Engineer: The target is methylamine utilization protein: MTERIARLAALVPFGLLGLLQPAAAQDCKTTHEVEITFQGARGFKPRELHVRVGDCVRWVNETHIEHSAVAVDRSFHTGTLMPGSANVIKFDTPGDVPYTCGPHPPMVGKIVVEP

The starting antibody Fv, numbered sequentially along each chain, is: VH: EVQLVQSGAEVKKPGASVKVSCKASGYNFLHYGLYWVRQAPGQGLEWIGEIAPIEGKTNFNEKFKSRATLTVDTSTSTAYLELSSLRSEDTAVYYCARANGPGYWGQGTLVTVSS VL: DIQMTQSPSSLSASVGDRVTITCKASQNIGSFLAWFQQKPGKAPKGLIRSASSLLSGVPSRFSGSGSGTDFTLTISSLQPEDFATYYCQQGLATPLTFGQGTKVEIK

In silico complex, binder last:
């Protein structure tokens, strides 16, 4: 399989790389993940994610091209996710939040925010 | 906690411009859309337009498009509405709010336009 | 532009009554519908998102229903603090639009 470019020689302590979070993510009750991947179904995985008010979602771009997650109602926007990068959005308002990928509008997902 | 704090009341003459600020705190400003709404005395709510802070992209009610400017300063987490060529009909309370996050409104800014 | 029409424009009711306010969209907006309460001199307060999802801290006597073009806000047992004007708002298409409001008066 493709050898990880993770640069085993870099050997940056994993704990240090993962500890810096955006200020908004520091208030998350639980953080869920959505992968952006070409493996299996091309797109957001899972496509529909149920979270509770106060939870966060971390979108991780596992592909080699740019993606984003942008609410159809424009309530949230991850910004451009460069290959291998991620951003975290907190969901503090109940309701269904359909979203798309900005560069790739046919890629769709939905966050269901429960009380 | 999420807060949107607006600038104070303004008194303007017809033909002038006004710039209302909306300072956000308690969340990651870049990732959530903001919109502006006004309410004339004794009247309903009127949507002016919206801005996505991460891209600076705006959408406007056509009624205001020629006179309204929406901007953000991401370094201060502050959104601005500028309305030019003021008329007495522009007398209203102006609100900022998170787009389609109905629980998050600024306190309102009264703008009075009188000769 | 999507027009939002509320009915009635005003109503009077007694404490304990069931109150129903309707909102019609001029075209299909799915479930992209929010309800707001506004008391005199105050900013609007969100009640419901996505047609039926109650916001945190909103009393359970409030409920929303509908999809497409026809939506309803219901107050199952009106309380004195529910005297206010209520607005619906579609969140699907720009320009975002509000209903004209429904004033609820307590007898």
């Amino acid at each position: 399989m493709t050898e990880r470019i993770a640069r085993l020689a870099a050997l940056v302590p994993f704990g240090l790389l993962g500890l810096l979070q955006p200020a908004a993510a520091q208030d998350c009750k639980t953080t869920h993940e959505v992968e952006i991947t070409f493996q299996g179904a091309r797109g957001f995985k899972p496509r529909e994610l149920h979270v509770r008010v106060g939870d966060c979602v971390r979108w991780v771009n596992e592909t080699h091209i740019e993606h984003s997650a942008v609410a159809v109602d424009r309530s949230f926007h991850t910004g451009t996710l460069m290959p291998g990068s991620a951003n975290v959005i907190k969901f503090d308002t109940p309701g269904d939040v359909p979203y798309t990928c900005g560069p790739h509008p046919p890629m769709v997902g939905k966050i269901v925010v429960e009380p | 906690e999420v807060q949107l704090v607006q600038s104070g009341a303004e008194v303007k003459k017809p033909g002038a411009s006004v710039k209302v600020s909306c300072k956000a705190s308690g969340y990651n400003f870049l990732h959530y859309g903001l919109y502006w709404v006004r309410q004339a005395p004794g009247q309903g709510l009127e949507w002016i337009g919206e801005i996505a802070p991460i891209e600076g992209k705006t959408n406007f009610n056509e009624k205001f498009k020629s006179r309204a400017t929406l901007t953000v300063d991401t370094s201060t987490s502050t959104a601005y509405l500028e309305l030019s060529s003021l008329r007495s009909e522009d007398t209203a309370v102006y609100y900022c709010a998170r787009a389609n996050g109905p629980g998050y409104w600024g306190q309102g800014t009264l703008v009075t336009v009188s000769s | 532009d999507i027009q939002m029409t509320q009915s009635p424009s005003s109503l009077s009711a007694s404490v304990g009554d069931r109150v129903t306010i309707t909102c019609k969209a001029s075209q299909n907006i799915g479930s992209f519908l929010a309800w707001f309460q506004q008391k005199p001199g105050k900013a609007p307060k969100g009640l419901i998102r996505s047609a039926s999802s109650l916001l945190s801290g909103v009393p359970s006597r409030f409920s929303g229903s509908g999809s497409g073009t026809d939506f309803t806000l219901t107050i199952s047992s009106l309380q004195p603090e529910d005297f206010a004007t209520y607005y619906c708002q579609q969140g699907l298409a720009t320009p975002l639009t509000f209903g004209q409001g429904t004033k609820v008066e307590i007898k």

Analyst: Every structure and binding outcome here is a computed prediction rather than a measurement.

Engineer: Would dropping heavy-chain G103I from the panel mean missing a better binder?

Analyst: No, drop it; predicted binding declines sharply. Neither glycine nor isoleucine at this CDR-H3 position holds a steady target contact, but light-chain Leu55 loses its packing against target Thr93. A branched side chain may distort a loop that needs glycine's small size or flexibility. The starting design remains the incumbent, our best so far.

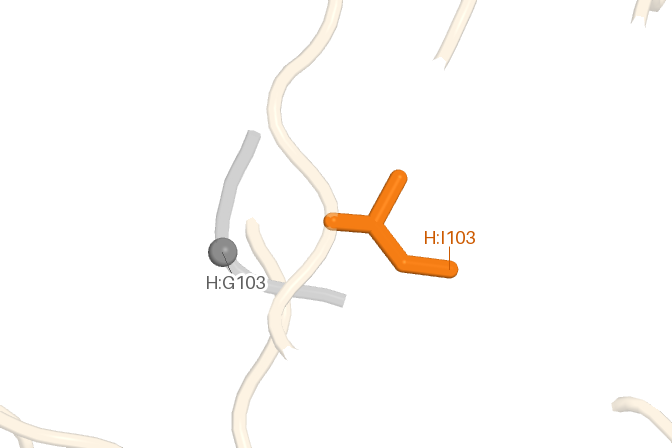
Heavy-chain G103I has no target residue near enough to draw; close-ups show old side chains in gray, new ones in orange and target residues in blue. In every panel, a dashed line is a polar contact in that particular model; the text goes by what most predictions agree on, which may be fewer bonds.

Engineer: How is binding affected by heavy-chain N100S with light-chain L55D?

Analyst: Very negatively, in the prediction. In the incumbent, heavy-chain Asn100 hydrogen-bonds to the backbone of target Asp73, and light-chain Leu55 rests against target Thr93. The variant has no reliable docked structure. Serine may be too short for that bond, and aspartate may suit this acidic region poorly, but their effects can't be separated.

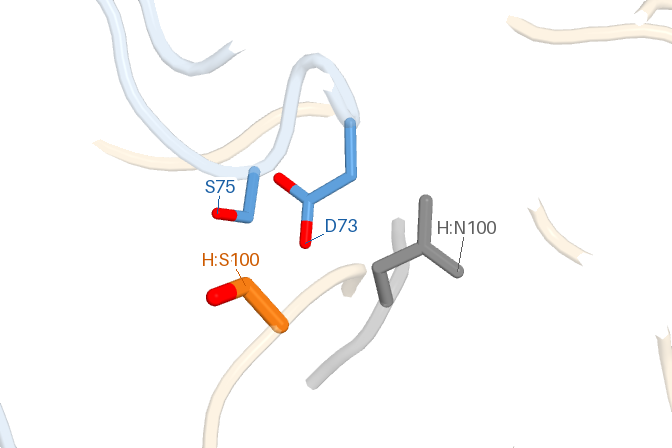
Heavy-chain N100S is overlaid on the incumbent's pose beside target Asp73 and Ser75.

Engineer: Tell me whether heavy-chain H31N leaves binding better or worse than the incumbent's.

Analyst: Better, as modelled. This CDR-H1 residue keeps its hydrogen bonds to the backbone of target His77 and its packing against target Ile89, while giving up its contacts with target Thr78. The smaller amide may fit more comfortably, though the contacts alone don't explain the gain. H31N is carried forward.

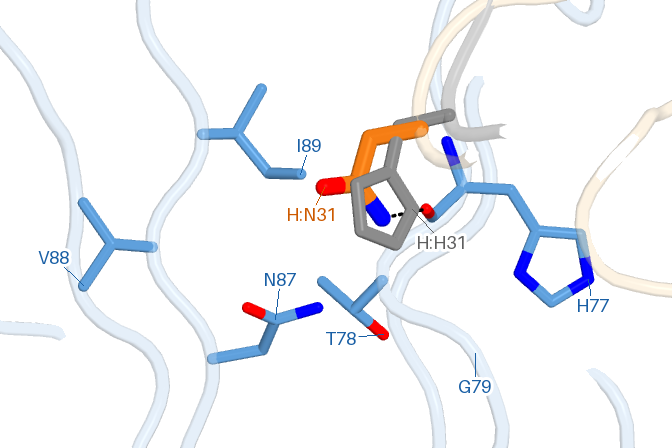
Heavy-chain H31N is shown with target His77, Thr78 and Ile89.

Engineer: Is the heavy-chain N100D variant a poorer binder than the incumbent?

Analyst: Yes, it is predicted to be far poorer. The residue leaves target Asp73 for target Ser75 and Thr93. Heavy-chain Asn31 gains bonds to target Asn87 and Val88, but both it and heavy-chain Glu55 lose a bond to target His77. Aspartate lacks asparagine's side-chain hydrogen-bond donor and brings negative charge near target Asp73 and Asp92, which plausibly drives the rearrangement.

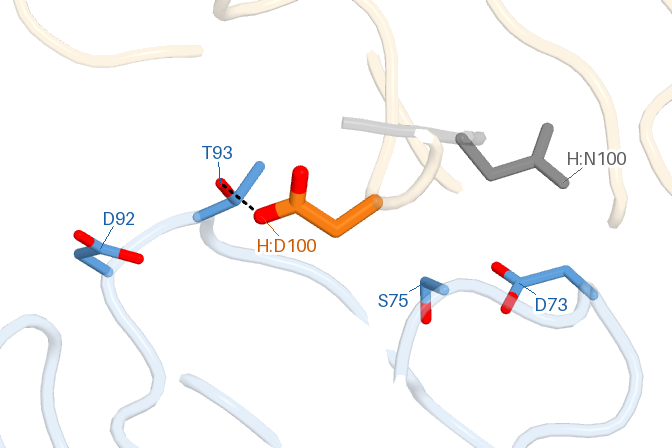
Heavy-chain N100D sits among target Asp73, Ser75, Asp92 and Thr93.

Engineer: I'm deciding whether to order heavy-chain N28T with light-chain S53R and A93S. Does it bind better or worse?

Analyst: Much worse, by prediction. In the incumbent, heavy-chain Asn28 grazes target Gln26, light-chain Ser53 lies against target Pro94, and light-chain Ala93 has no steady partner. The variant can't be placed with confidence, and those modest contacts don't explain why.

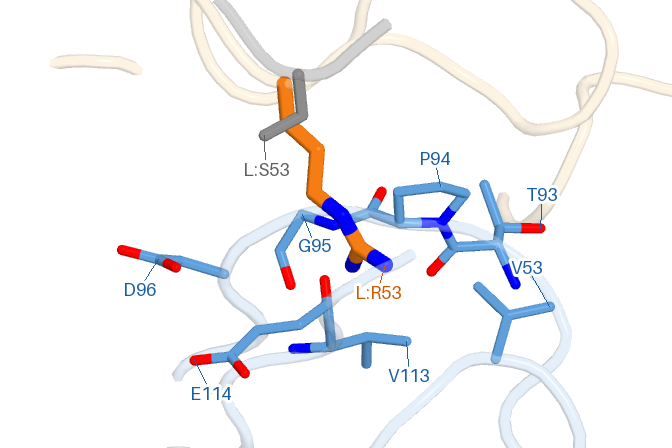
Light-chain S53R is overlaid on the incumbent's pose near target Pro94, Gly95 and Asp96.

Engineer: If I skip heavy-chain N28T and G103I with light-chain S53R, do I miss a better binder?

Analyst: No, expected binding falls steeply, and no dependable pose emerges. G103I is damaging alone, so it is a reasonable suspect, but the other two changes also appear in the previous variant.

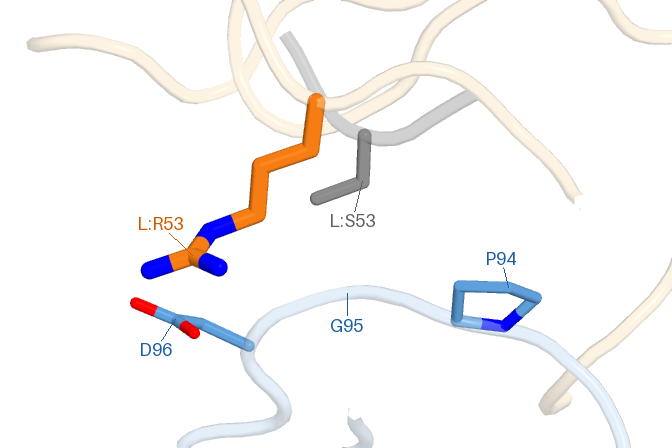
Light-chain S53R is superimposed on the incumbent's pose beside target Pro94, Gly95 and Asp96.

Engineer: What do heavy-chain N28L and R98H with light-chain L92A do to binding?

Analyst: They greatly weaken it in the model, leaving the pose uncertain. In the incumbent, heavy-chain Asn28 and light-chain Leu92 only brush the target, whereas heavy-chain Arg98 in CDR-H3 forms a salt bridge with target Asp92. A shorter, mostly neutral histidine is unlikely to preserve that bridge, although its effect isn't isolated.

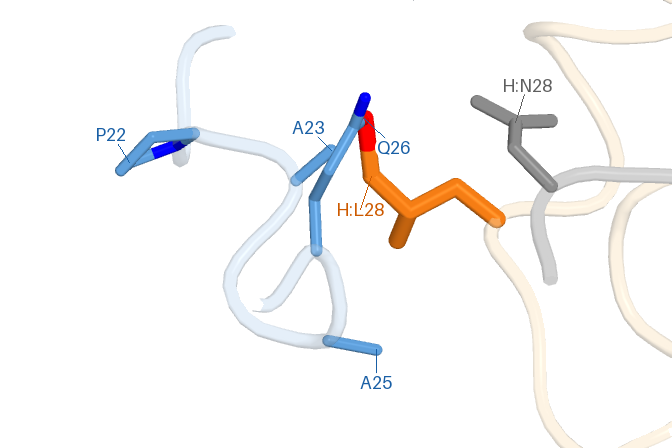
Heavy-chain N28L appears near target Ala25 and Gln26.

Engineer: Tell me whether heavy-chain N28L, Y32E and Y104K leave binding better or worse.

Analyst: Far worse, as computed, with no trustworthy pose. The incumbent's heavy-chain Tyr32 packs against target Ile89 and bonds to the backbone of target Lys90, while heavy-chain Tyr104 leans on target Asp92. Replacing both rings with flexible, charged side chains probably sacrifices that packing, but no single change can be blamed.

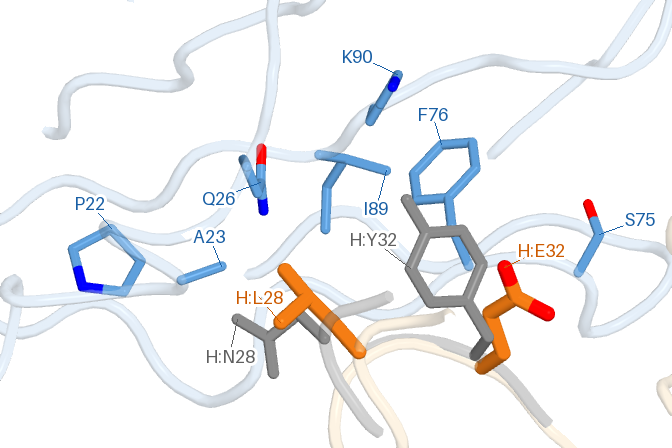
Heavy-chain Y32E and N28L are shown with target Gln26, Ile89 and Lys90.

Engineer: Is light-chain G91F a poorer binder than the incumbent?

Analyst: Yes, predicted binding is poorer. This CDR-L3 glycine skims target Asp73 and Arg74, and phenylalanine packs against that aspartate. Target Ser75 gains a backbone bond with heavy-chain Gly33 but loses its bond with light-chain Arg49. The ring may disturb a polar network that matters more than the added packing.

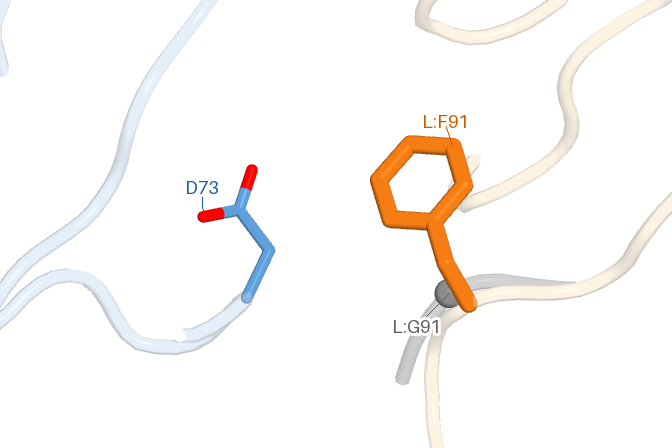
Light-chain G91F is shown beside target Asp73.

Engineer: I'm weighing an order for heavy-chain N28R, R98F and N100W. Is that variant better or worse?

Analyst: Worse; modelled binding drops a long way, and the pose is unresolved. Besides altering peripheral heavy-chain Asn28, it removes the side chains that bridge to target Asp92 and bond to the backbone of target Asp73. Bulky aromatics seem poor substitutes for those polar partners, though the three changes are only judged together.

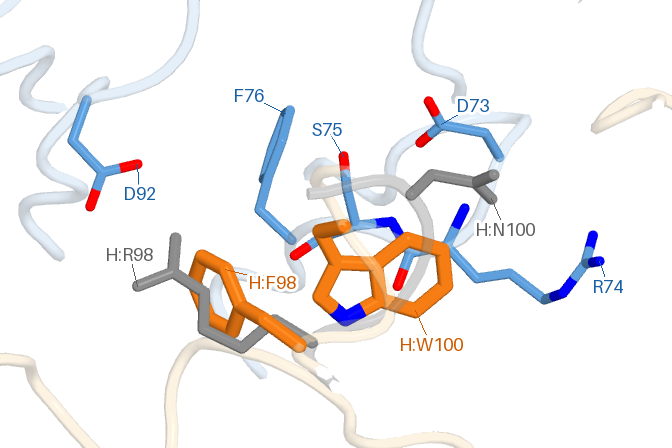
Heavy-chain N100W and R98F are overlaid on the incumbent's pose near target Asp73, Ser75 and Asp92.

Engineer: Would leaving out light-chain S53G cost me a better binder?

Analyst: No, leave it out; predicted binding declines. Serine in CDR-L2 packs against target Pro94, which glycine hardly reaches. Removing the side chain probably costs that small contact and may loosen the loop.

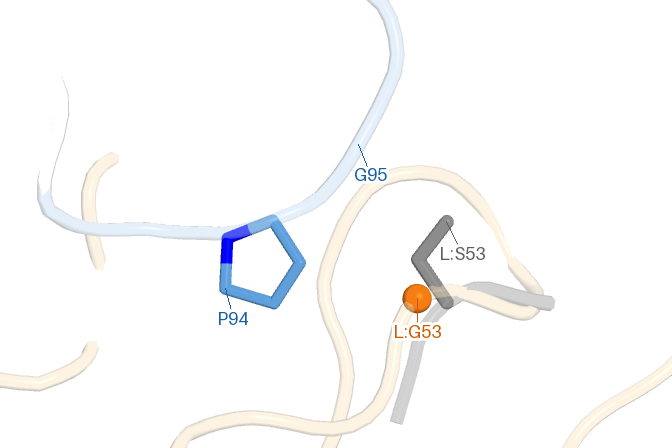
Light-chain S53G faces target Pro94 and Gly95.

Engineer: How is binding affected by heavy-chain A52M with light-chain S53R and S56T?

Analyst: Positively, according to the prediction. In CDR-H2, heavy-chain Met52 reaches target Arg74 and His77, where alanine has no steady contact. Light-chain Arg53 keeps the packing against target Pro94 and adds target Gly95 and a salt bridge to target Asp96. Light-chain Thr56 just brushes target Val53 and Pro94.

Elsewhere, heavy-chain Tyr104 gains a bond to the backbone of target Asp92, and light-chain Ser50 packs against target Asp96. Methionine may fill unused space, but the credit belongs to the set. All three changes enter the incumbent.

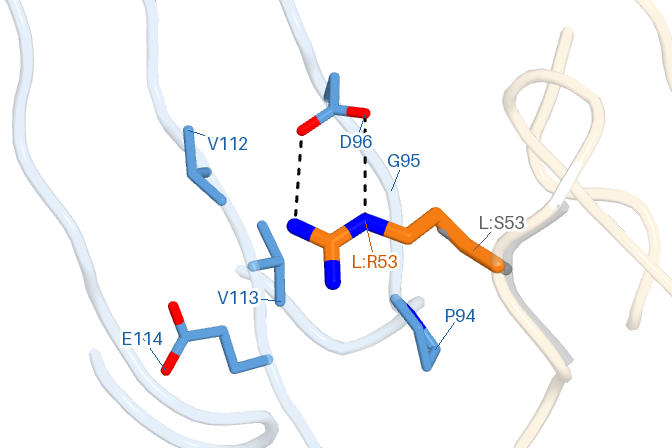
Light-chain S53R is shown with target Pro94, Gly95 and Asp96.

Engineer: Tell me whether light-chain R53S and L96T leave binding better or worse.

Analyst: Better, as predicted. Restoring serine keeps the contact with target Pro94 but gives up the salt bridge, the packing against target Gly95 and both contacts just gained elsewhere. Light-chain Thr96 in CDR-L3, like leucine, only grazes target Arg74, yet the backbone of light-chain Leu92 now hydrogen-bonds to that arginine.

The smaller, polar threonine may let the arginine settle, though neither change is tested alone. The salt bridge to target Asp96 appears dispensable. This variant becomes the incumbent.

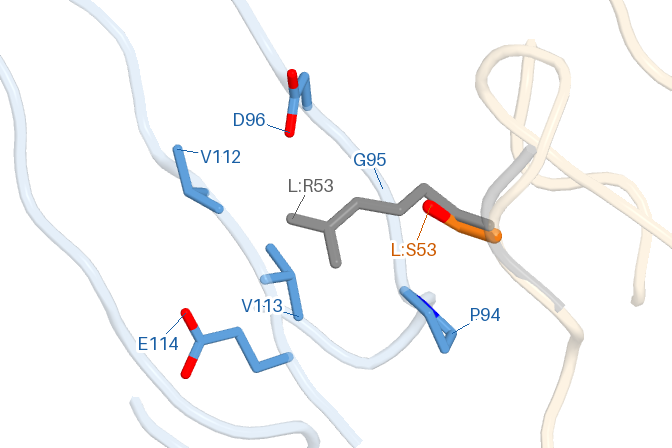
Light-chain R53S appears beside target Pro94, Gly95 and Asp96.

Engineer: Is light-chain A93I a poorer binder than that incumbent?

Analyst: No, it is modelled as equivalent. Both side chains make only glancing contact with target Arg74, so the added bulk seems to find nothing to do. The incumbent keeps alanine.

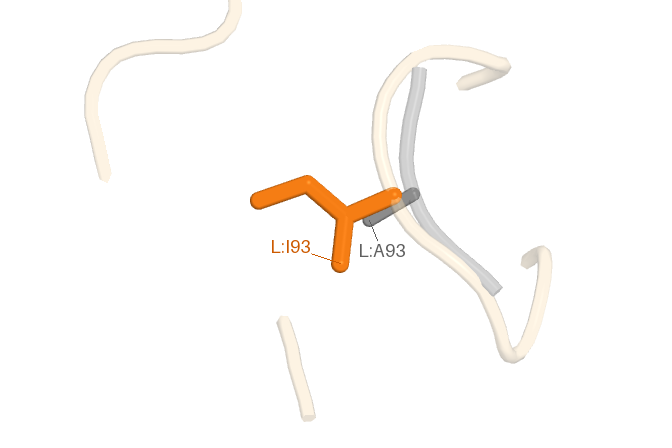
Light-chain A93I is shown with no target residue close enough to draw.

Engineer: Before I order heavy-chain N31Q with light-chain S53W and T56V, does it bind better or worse?

Analyst: Neither; expected binding is about the same. Heavy-chain Gln31 keeps the backbone pairing with target His77 and the packing against target Ile89, but its side-chain bond moves to the backbone of target Val88. Light-chain Trp53 spreads over target Pro94 through Asp96, Val112, Glu114 and Pro115, bonding to the aspartate. Light-chain Val56 packs against target Val53 and Pro94.

The broader contact brings no net gain, perhaps because benefits and costs cancel, so the incumbent stands.

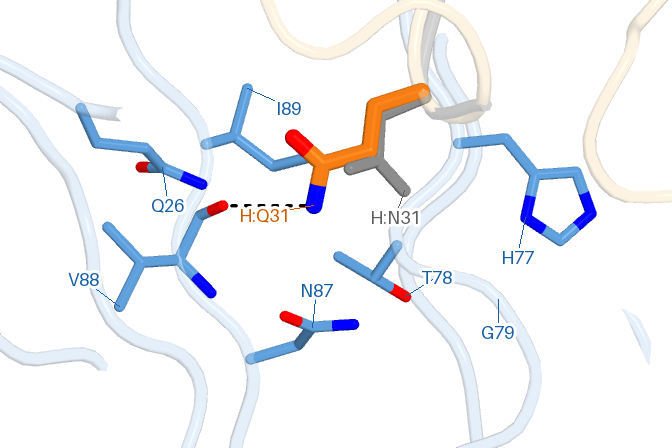
Heavy-chain N31Q is shown with target His77, Val88 and Ile89.

Engineer: Would I miss a better binder by dropping light-chain S53A?

Analyst: No, it is predicted to bind about the same. Alanine still rests against target Pro94, although light-chain Arg49 loses its bond to target Ser75. Given the decline with glycine, having a side chain here seems to matter more than having a hydroxyl. Serine stays.

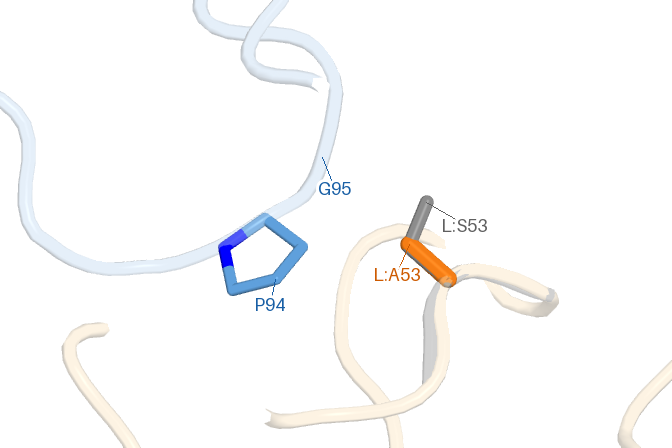
Light-chain S53A faces target Pro94 and Gly95.

Engineer: How does heavy-chain Y32V affect binding?

Analyst: Negatively, in the model. Valine loses tyrosine's packing against target Ile89 and its bond to the backbone of target Lys90, and merely skims target Arg74 and Ser75. New contacts form elsewhere with target Arg74 and Pro94, but heavy-chain Asn100, heavy-chain Tyr104 and light-chain Leu55 each lose one. The long aromatic side chain may help seat the whole interface.

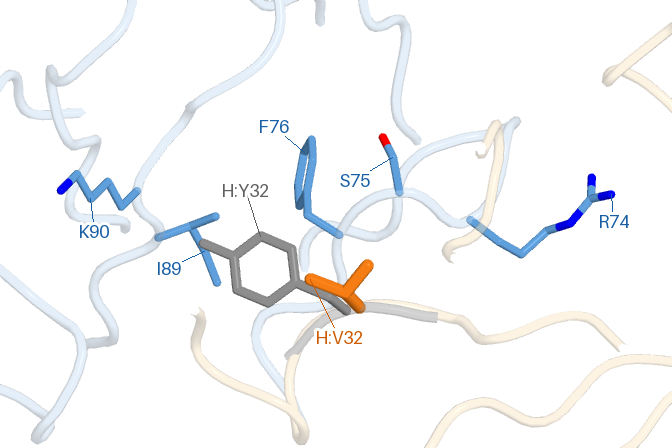
Heavy-chain Y32V is shown with target Arg74, Ser75, Ile89 and Lys90.

Engineer: Tell me whether heavy-chain N28T with light-chain S31T leaves binding better or worse.

Analyst: Neither; computed binding looks about equal. Heavy-chain position 28 stays at the fringe, near target Ala25, and light-chain position 31 has no steady contact either way. Heavy-chain Gly33 and Tyr104 gain bonds to the backbones of target Ser75 and Asp92, without evident benefit. Neither change is kept.

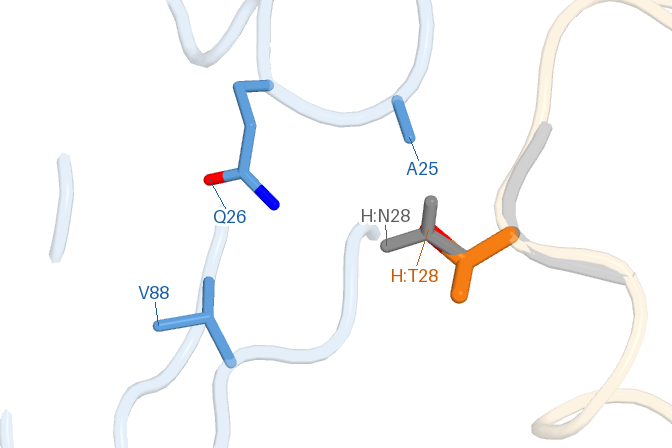
Heavy-chain N28T appears near target Ala25 and Gln26.

Engineer: Which design is best overall?

Analyst: The one carrying heavy-chain H31N and A52M with light-chain S56T and L96T. Its interface is confidently modelled, and it is predicted to bind far better than the start: VH: EVQLVQSGAEVKKPGASVKVSCKASGYNFLNYGLYWVRQAPGQGLEWIGEIMPIEGKTNFNEKFKSRATLTVDTSTSTAYLELSSLRSEDTAVYYCARANGPGYWGQGTLVTVSS VL: DIQMTQSPSSLSASVGDRVTITCKASQNIGSFLAWFQQKPGKAPKGLIRSASSLLTGVPSRFSGSGSGTDFTLTISSLQPEDFATYYCQQGLATPTTFGQGTKVEIK

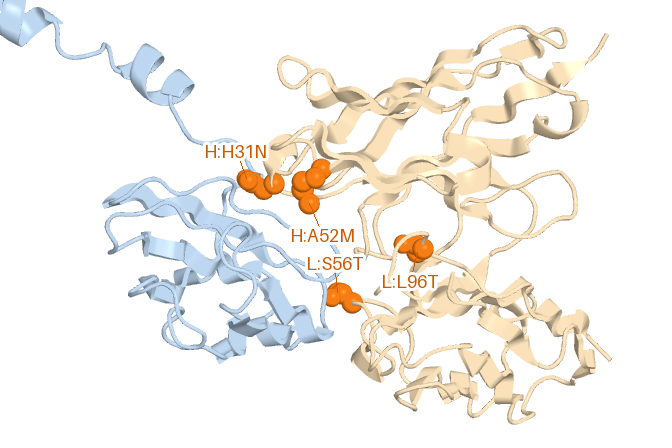
The final complex shows the target in pale blue and the binder in pale orange, with side chains that differ from the start as orange spheres.

Engineer: What does this target want from a binder?

Analyst: The predictions favor positive charges and hydrogen-bond donors facing its aspartates: heavy-chain Arg98 for target Asp92, and heavy-chain Asn100 and light-chain Arg49 for target Asp73. Along target His77, Ile89 and Lys90, they favor an amide at heavy-chain 31 and tyrosine at heavy-chain 32.

Around target Arg74, the favored design offers a salt bridge from heavy-chain Glu50, packing from heavy-chain Met52 and a backbone bond from light-chain Leu92, with the small light-chain Thr96 nearby, though their separate contributions are untested. Light-chain Phe32 and Leu55 add hydrophobic packing, and serine or alanine at light-chain 53 suffices against target Pro94.

The predictions disfavor aspartate at heavy-chain 100, losing the tyrosine at heavy-chain 32, glycine at light-chain 53, and bulky replacements for heavy-chain Gly103 or light-chain Gly91. They favor preserving the central polar network over simply adding contacts at the rim.